Client: The target is the KH-like domain of the GTPase Der from Pelodictyon phaeoclathratiforme: RKISTSVLNKFLEEALSHTHPSTKSGKELKIKYMTQINAAWPVFAFFCNDPLLVQANFRKFLENKLREHFSLEGVPISMRFMQK

The starting binder is a nanobody, numbered sequentially along its chain: EVQLVESGGGLVQAGGSLRLFCAASGFTVSDADIAWLRQAPGKRREWVAMIFDDGSTYYADSVKDRFTISRDNAKNTVSLQMNSLKPEDTAIYFCAALVPDPRDRNRLSSHWGQGTQVTVSS

This is the structural model for those sequences.
Amino acid sequence: RKISTSVLNKFLEEALSHTHPSTKSGKELKIKYMTQINAAWPVFAFFCNDPLLVQANFRKFLENKLREHFSLEGVPISMRFMQK
Amino acid sequence: EVQLVESGGGLVQAGGSLRLFCAASGFTVSDADIAWLRQAPGKRREWVAMIFDDGSTYYADSVKDRFTISRDNAKNTVSLQMNSLKPEDTAIYFCAALVPDPRDRNRLSSHWGQGTQVTVSS
């Protein structure tokens, strides 16, 4: 199943509307946009200012939101954070 | 050139154990997300276990607590320890990887091995 980039980014905007992820350096993590990559299983790429700012708790938060919103419970997914 | 080669398959009695290996070349296993999938005769391919670039793991409910995925960065391999095997685990097991391009980290590609047969007799 391929989810359109526009649908994904509407989800992203809503998911981040109430959450500012903390970082160890104090520098703000900014997720600019996301897309789905064509692969053997669902792969979501998140383009951000600095992938090294992504902490495990924030990654898990996004995973849970993705699974709930798109009915991906029990489905293997990959999440890749890339610098833009 | 990216290659994935599975090994360690074979015939085993129910209740037994087997360890599969996925040897990677052309990329570093710690940079990739790597999964084991399987396909039983007459069935759709299903995922089994995954290890992500950060080392976290994920398992299908049917194999949880029986199978363990692990990574050996020194040997550039991923393995699947399969314990308490059941006849229902009989399948061709595939290693698959999602690999970032070394020249453009915004490019990802997926790759598959040829598969290794696991047969669990009752």

Consultant: Every structure and binding outcome here is a computed prediction, not a measurement.

Client: Will Asp33Asn, Tyr58Ile and Ser110Leu let the binder engage the target more strongly?

Consultant: No, less strongly, by prediction. In CDR1, Asp33 originally hydrogen-bonds to target Ser78 and forms a salt bridge with target Arg80. Losing that charge may hurt, but the new pose is too uncertain to blame one swap.

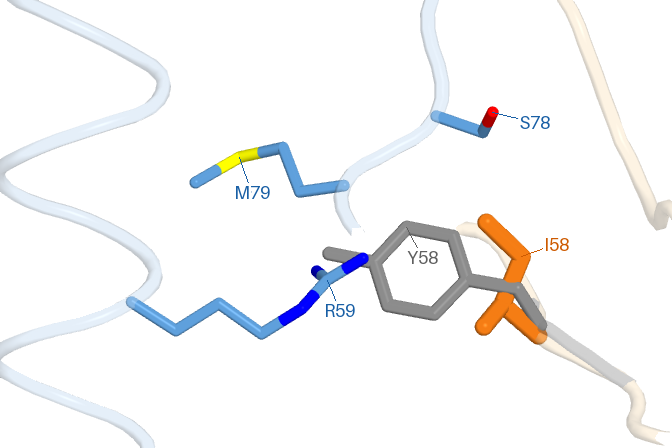
Tyr58Ile near target Arg59, Ser78 and Met79, with the old binder overlaid on the new pose (old side chain gray, new orange, target blue). These views use one predicted model apiece and draw its polar contacts as dashes; the text counts only contacts that most of the models share.

Client: If the binder carried Asn106Phe, would binding get stronger?

Consultant: No, predicted binding stays about the same. Either CDR3 side chain rests against target Phe47 and Met82, and contacts elsewhere are both gained and lost. The starting design remains our reference.

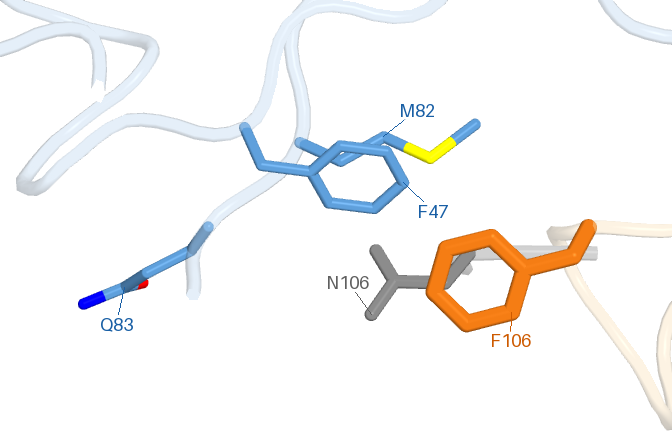
Asn106Phe beside target Phe47, Met82 and Gln83.

Client: Is the candidate with Tyr58Arg, Arg105Pro and Ser110Ala an upgrade or a downgrade?

Consultant: Neither; a predicted sideways move. Tyr58 in CDR2 originally lies against target Arg67 and Pro76, and Ser110 in CDR3 against target Ala39. Without a reliable new pose, contacts cannot explain the tie.

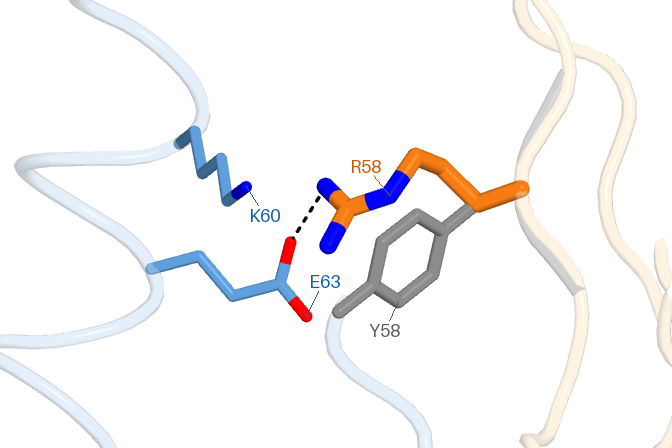
Tyr58Arg near target Lys60 and Glu63, with the old binder overlaid on the new pose.

Client: Will Asp31Trp and Asp33Ile tighten the binder's hold?

Consultant: No, the modelled hold is weaker. Both CDR1 aspartates sit by target Arg80, though Asp31 only grazes it. Hydrophobic replacements plausibly suit that positive charge poorly, but their placement is uncertain.

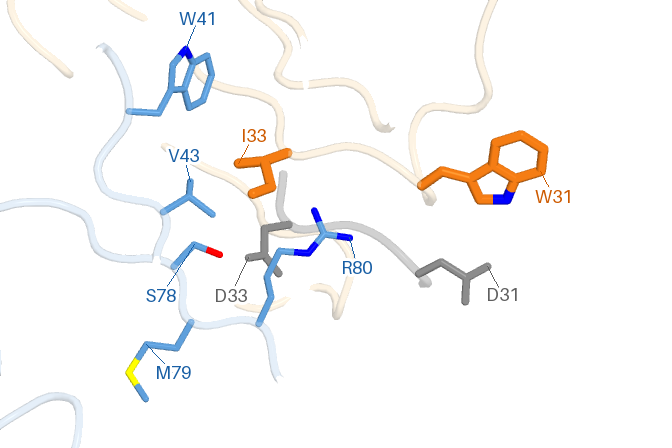
Asp31Trp and Asp33Ile near target Trp41, Ser78 and Arg80.

Client: With Asn106Ile and Leu108Val, would binding get stronger?

Consultant: No, it is expected to stay level. In CDR3, Ile106 adds contact with target Ile37, while the shorter Val108 gives up leucine's packing against target Ile37, Arg80 and Met82. These effects may cancel.

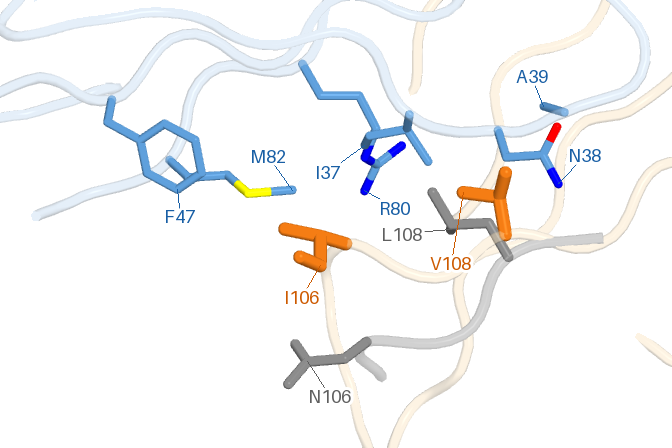
Asn106Ile and Leu108Val near target Ile37, Phe47 and Met82, with the old binder overlaid on the new pose.

Client: Are Phe52Tyr, Tyr58Phe and Ser110Ile together an upgrade or a downgrade?

Consultant: A predicted upgrade, and the new reference. In CDR2, Tyr52 keeps its packing against target Ile77 and adds a hydrogen bond to that residue's backbone. Phe58 leaves target Arg67 and lies along target Gly74, Val75 and Pro76. Ile110 reaches target Trp41 as well as Ala39. Nonpolar side chains seem to suit these two patches, though the swaps share the credit.

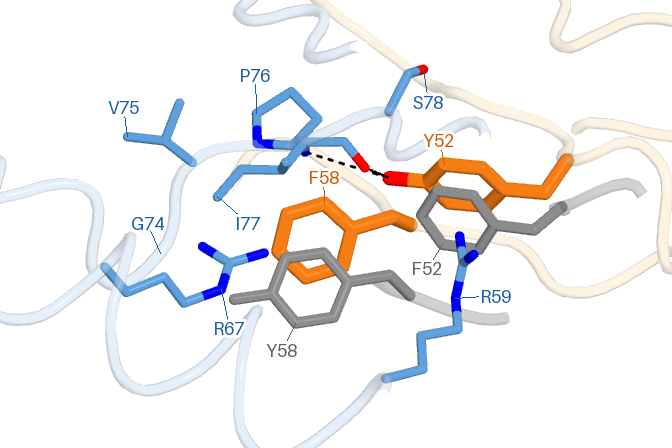
Tyr58Phe and Phe52Tyr along target Gly74 through Ser78.

Client: Will Pro100Glu, Arg105Pro and Ile110Ser make it engage more strongly?

Consultant: No, about as strongly, by prediction. In CDR3, Glu100 forms a salt bridge with target Arg80, which proline only brushes, while position 105 still skims target Met82. Ser110 loses target Trp41, perhaps offsetting a gain.

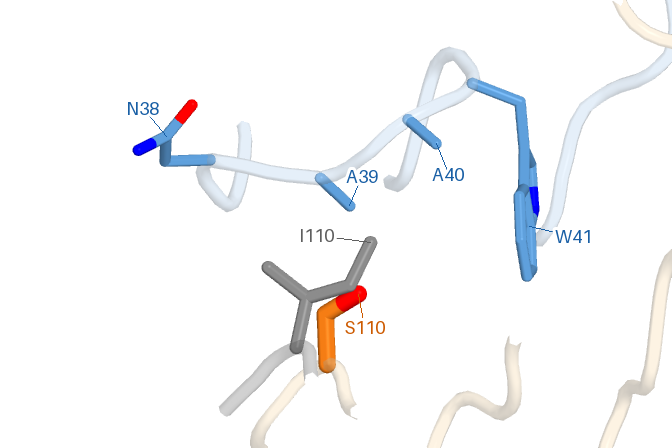
Ile110Ser beside target Ala39, Ala40 and Trp41.

Client: If it carried Leu98Trp and Asn106Ser, would binding strengthen?

Consultant: No, it is predicted to weaken greatly. In the reference's CDR3, Leu98 fits against target Val43 and Arg80, and Asn106 touches target Met82 and hydrogen-bonds to the target's Gln83 backbone. Tryptophan may be too bulky or serine too short; no dependable pose settles it.

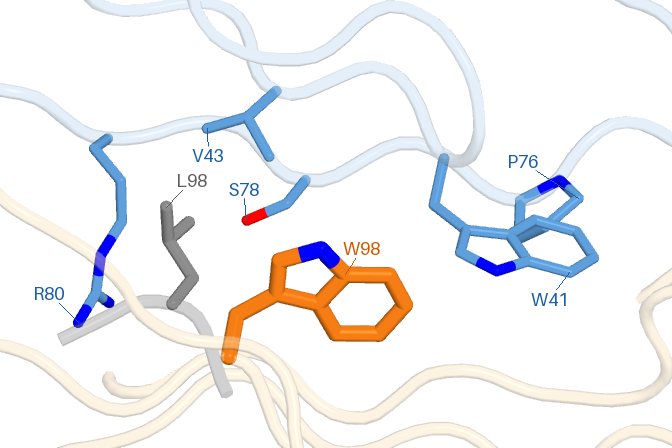
Leu98Trp near target Trp41, Val43 and Arg80.

Client: Is Pro100Glu with Arg105Pro, keeping Ile110, an upgrade or a downgrade?

Consultant: A computed upgrade, so both swaps join the reference. Contacts don't explain it: Glu100 has no stable partner here, and Pro105, like arginine, hardly meets target Met82. Loop shape or reduced positive charge might matter. The earlier candidate with this pair differs only in having Ser110, which argues for isoleucine there.

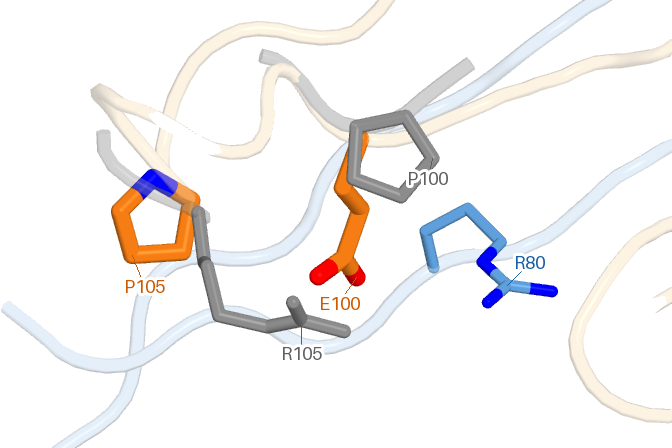
Arg105Pro and Pro100Glu with target Arg80.

Client: Will Tyr52Phe, Phe58Tyr and Glu100Pro give stronger engagement?

Consultant: No, weaker in the prediction. Phe52 lacks the hydroxyl for bonding to the target's Ile77 backbone, and Pro100 just brushes target Arg80. Tyr58 gains hydrogen bonds to the backbone of target Gly74 and Val75, so extra hydrogen bonds alone don't ensure improvement.

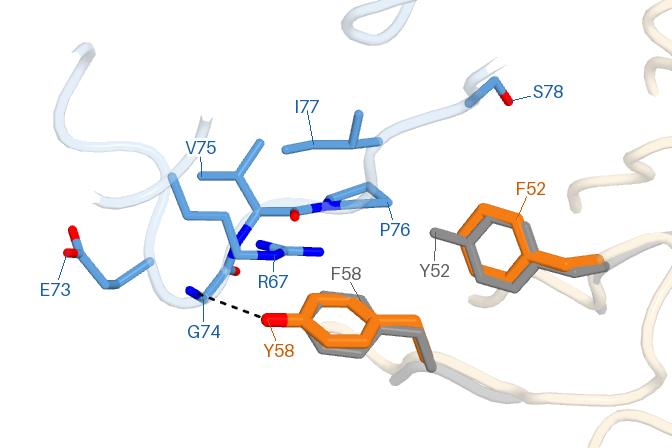
Phe58Tyr and Tyr52Phe along target Glu73 through Ser78.

Client: Would binding get stronger with Ala32Arg and Phe58Gly?

Consultant: No, modelled binding weakens instead. Arg32 replaces a small CDR1 side chain with a positive charge close to target Arg80, and binder Asp33 loses its salt bridge. Gly58 has no ring to cover target Gly74 through Pro76. Either change could be responsible.

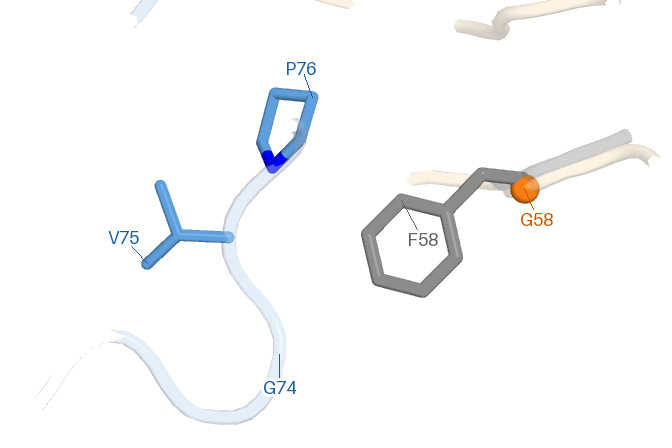
Phe58Gly beside target Gly74, Val75 and Pro76.

Client: Is Ser109Tyr an upgrade or a downgrade?

Consultant: A slight predicted upgrade, carried into the reference. Neither side chain at this CDR3 position makes lasting contact with the target, so the interface offers no clear reason.

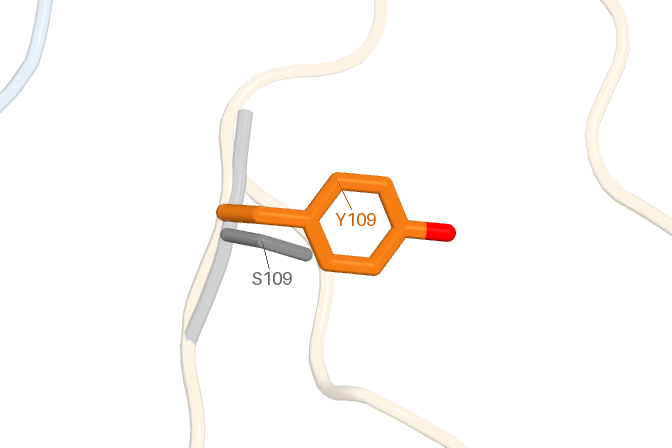
Ser109Tyr, with no target residue near enough to draw.

Client: Will Tyr52His and Asn106Thr let it engage more strongly?

Consultant: No, about as strongly, as computed. His52 keeps the backbone hydrogen bond to target Ile77 without the packing, and Thr106 eases off target Phe47. Binder Asp33 and Asp53 lose their bridges to target Arg80, but Asp53 pairs with target Arg59, possibly compensating.

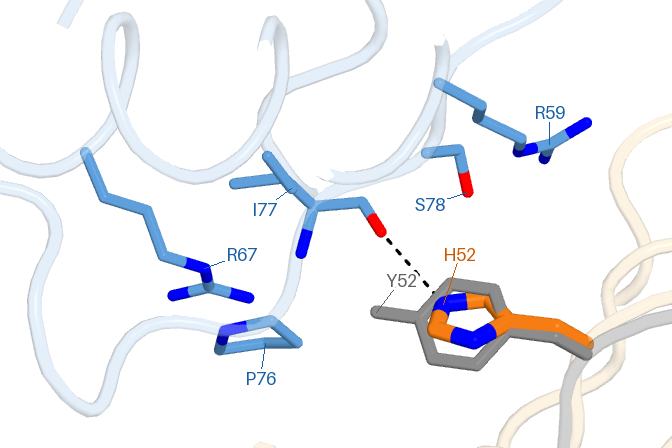
Tyr52His near target Arg59, Pro76 and Ile77.

Client: If it carried Asp31Tyr, Phe58Trp and Pro102Arg, would binding improve?

Consultant: No, it is expected to weaken. Tyr31's backbone hydrogen-bonds to target Arg80, Trp58 covers the same patch as phenylalanine, and position 102 still has no steady partner. However, binder Leu37, Asn106 and Leu108 lose target Trp41, Phe47 and Ile37, respectively. Perhaps the larger ring shifts how the binder sits.

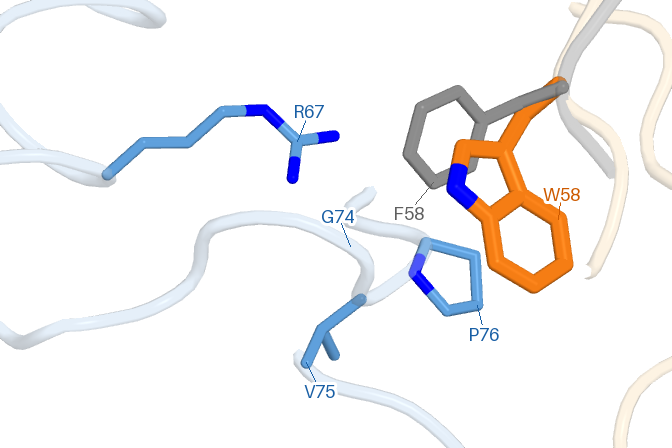
Phe58Trp beside target Arg67 and Gly74 through Pro76.

Client: Is Pro105Phe a step up or down?

Consultant: Neither; the prediction moves sideways. Both residues only graze target Met82, so the aromatic ring apparently finds little to pack against.

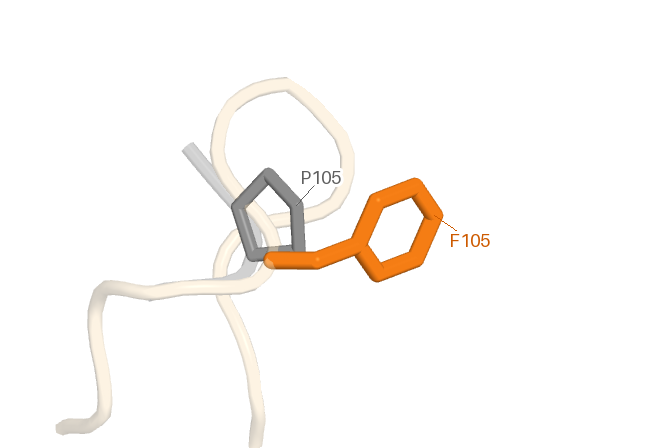
Pro105Phe, with no target residue within drawing range.

Client: Will Asp31Trp and Asp33Thr strengthen engagement?

Consultant: No, predicted engagement is far weaker. Threonine can hydrogen-bond, but cannot replace Asp33's charge opposite target Arg80. That is a plausible cause, although the pose is unreliable and bulky Trp31 may contribute.

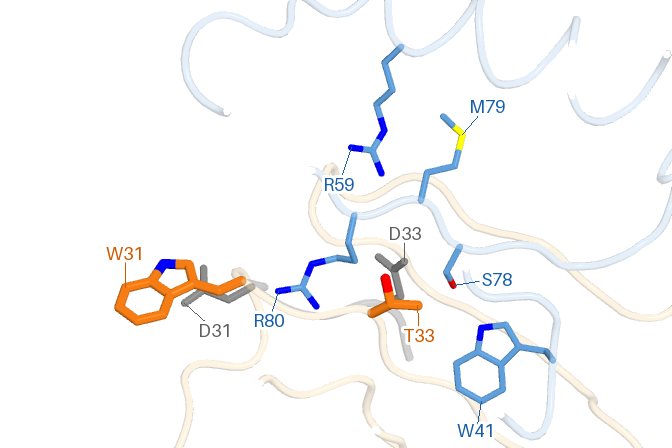
Asp33Thr and Asp31Trp near target Ser78, Met79 and Arg80.

Client: With Tyr52Phe, Pro105Arg and Ile110Glu, would binding get stronger?

Consultant: No, computed binding weakens sharply. Phe52 loses the hydrogen bond to target Ile77, while Arg105 stays peripheral. Glu110 bonds to the target's Ala40 backbone but abandons target Trp41, as do binder Leu37 and Ala96. New contacts from binder Leu98 and Glu100 apparently cannot compensate.

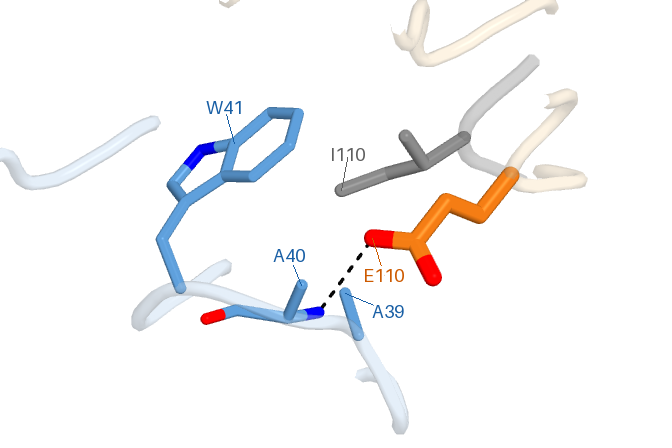
Ile110Glu beside target Ala39, Ala40 and Trp41.

Client: Are Tyr52Phe and Pro105Arg alone an upgrade or a downgrade?

Consultant: Neither, by prediction. Phe52 loses the hydrogen bond but still rests on target Ile77, and Arg105 skims target Met82. This singles out Ile110Glu in the previous candidate's large drop, probably because a charge sits badly beside target Trp41.

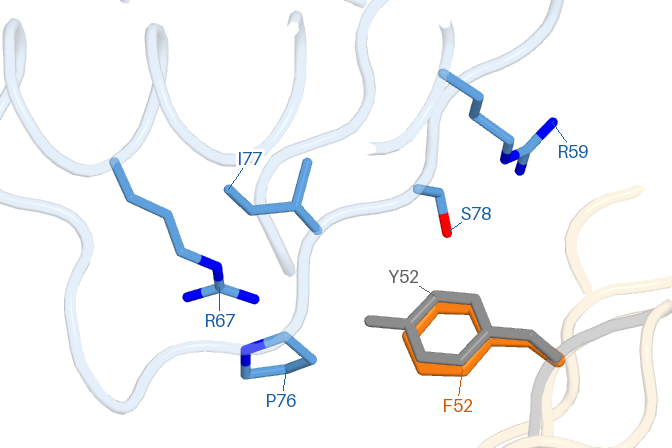
Tyr52Phe near target Pro76, Ile77 and Ser78.

Client: Which design comes out best?

Consultant: The reference carrying Phe52Tyr, Tyr58Phe, Pro100Glu, Arg105Pro, Ser109Tyr and Ser110Ile. It is predicted to bind far better than the start, with moderate confidence in its interface: EVQLVESGGGLVQAGGSLRLFCAASGFTVSDADIAWLRQAPGKRREWVAMIYDDGSTFYADSVKDRFTISRDNAKNTVSLQMNSLKPEDTAIYFCAALVEDPRDPNRLYIHWGQGTQVTVSS

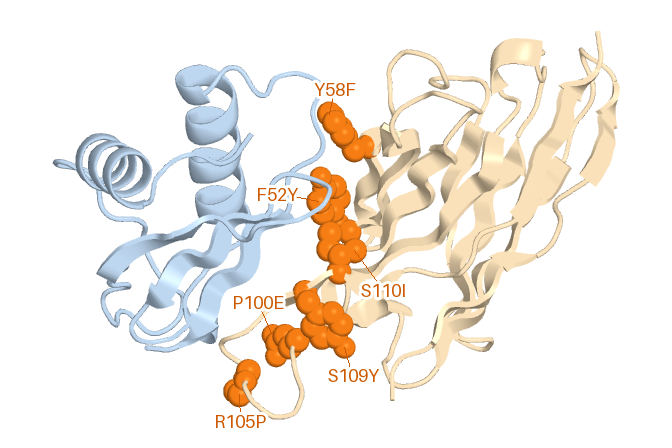
The final complex, with the target pale blue, the binder pale orange and the changed side chains as orange spheres.

Client: What does this target want from a binder?

Consultant: The predictions favor nonpolar cover for target Trp41, supplied by binder Ala35, Leu37, Met50, Ala96 and Ile110, with the clearest evidence for Ile110. They favor aromatic rings along target Gly74 through Ile77: Phe58, framework Trp47 and Tyr52, whose hydroxyl appears dispensable. Target Arg80 is best served by acidic Asp33 and Asp53, with Leu98 and Leu108 packed alongside. Binder Glu100 with Pro105, and more slightly Tyr109, help for reasons the contacts leave open.

Above all, the predictions argue against glutamate at binder position 110. From combined swaps, they also caution against removing Asp33's charge, putting a positive residue beside target Arg80, enlarging Leu98, or replacing Phe58 with glycine or tryptophan.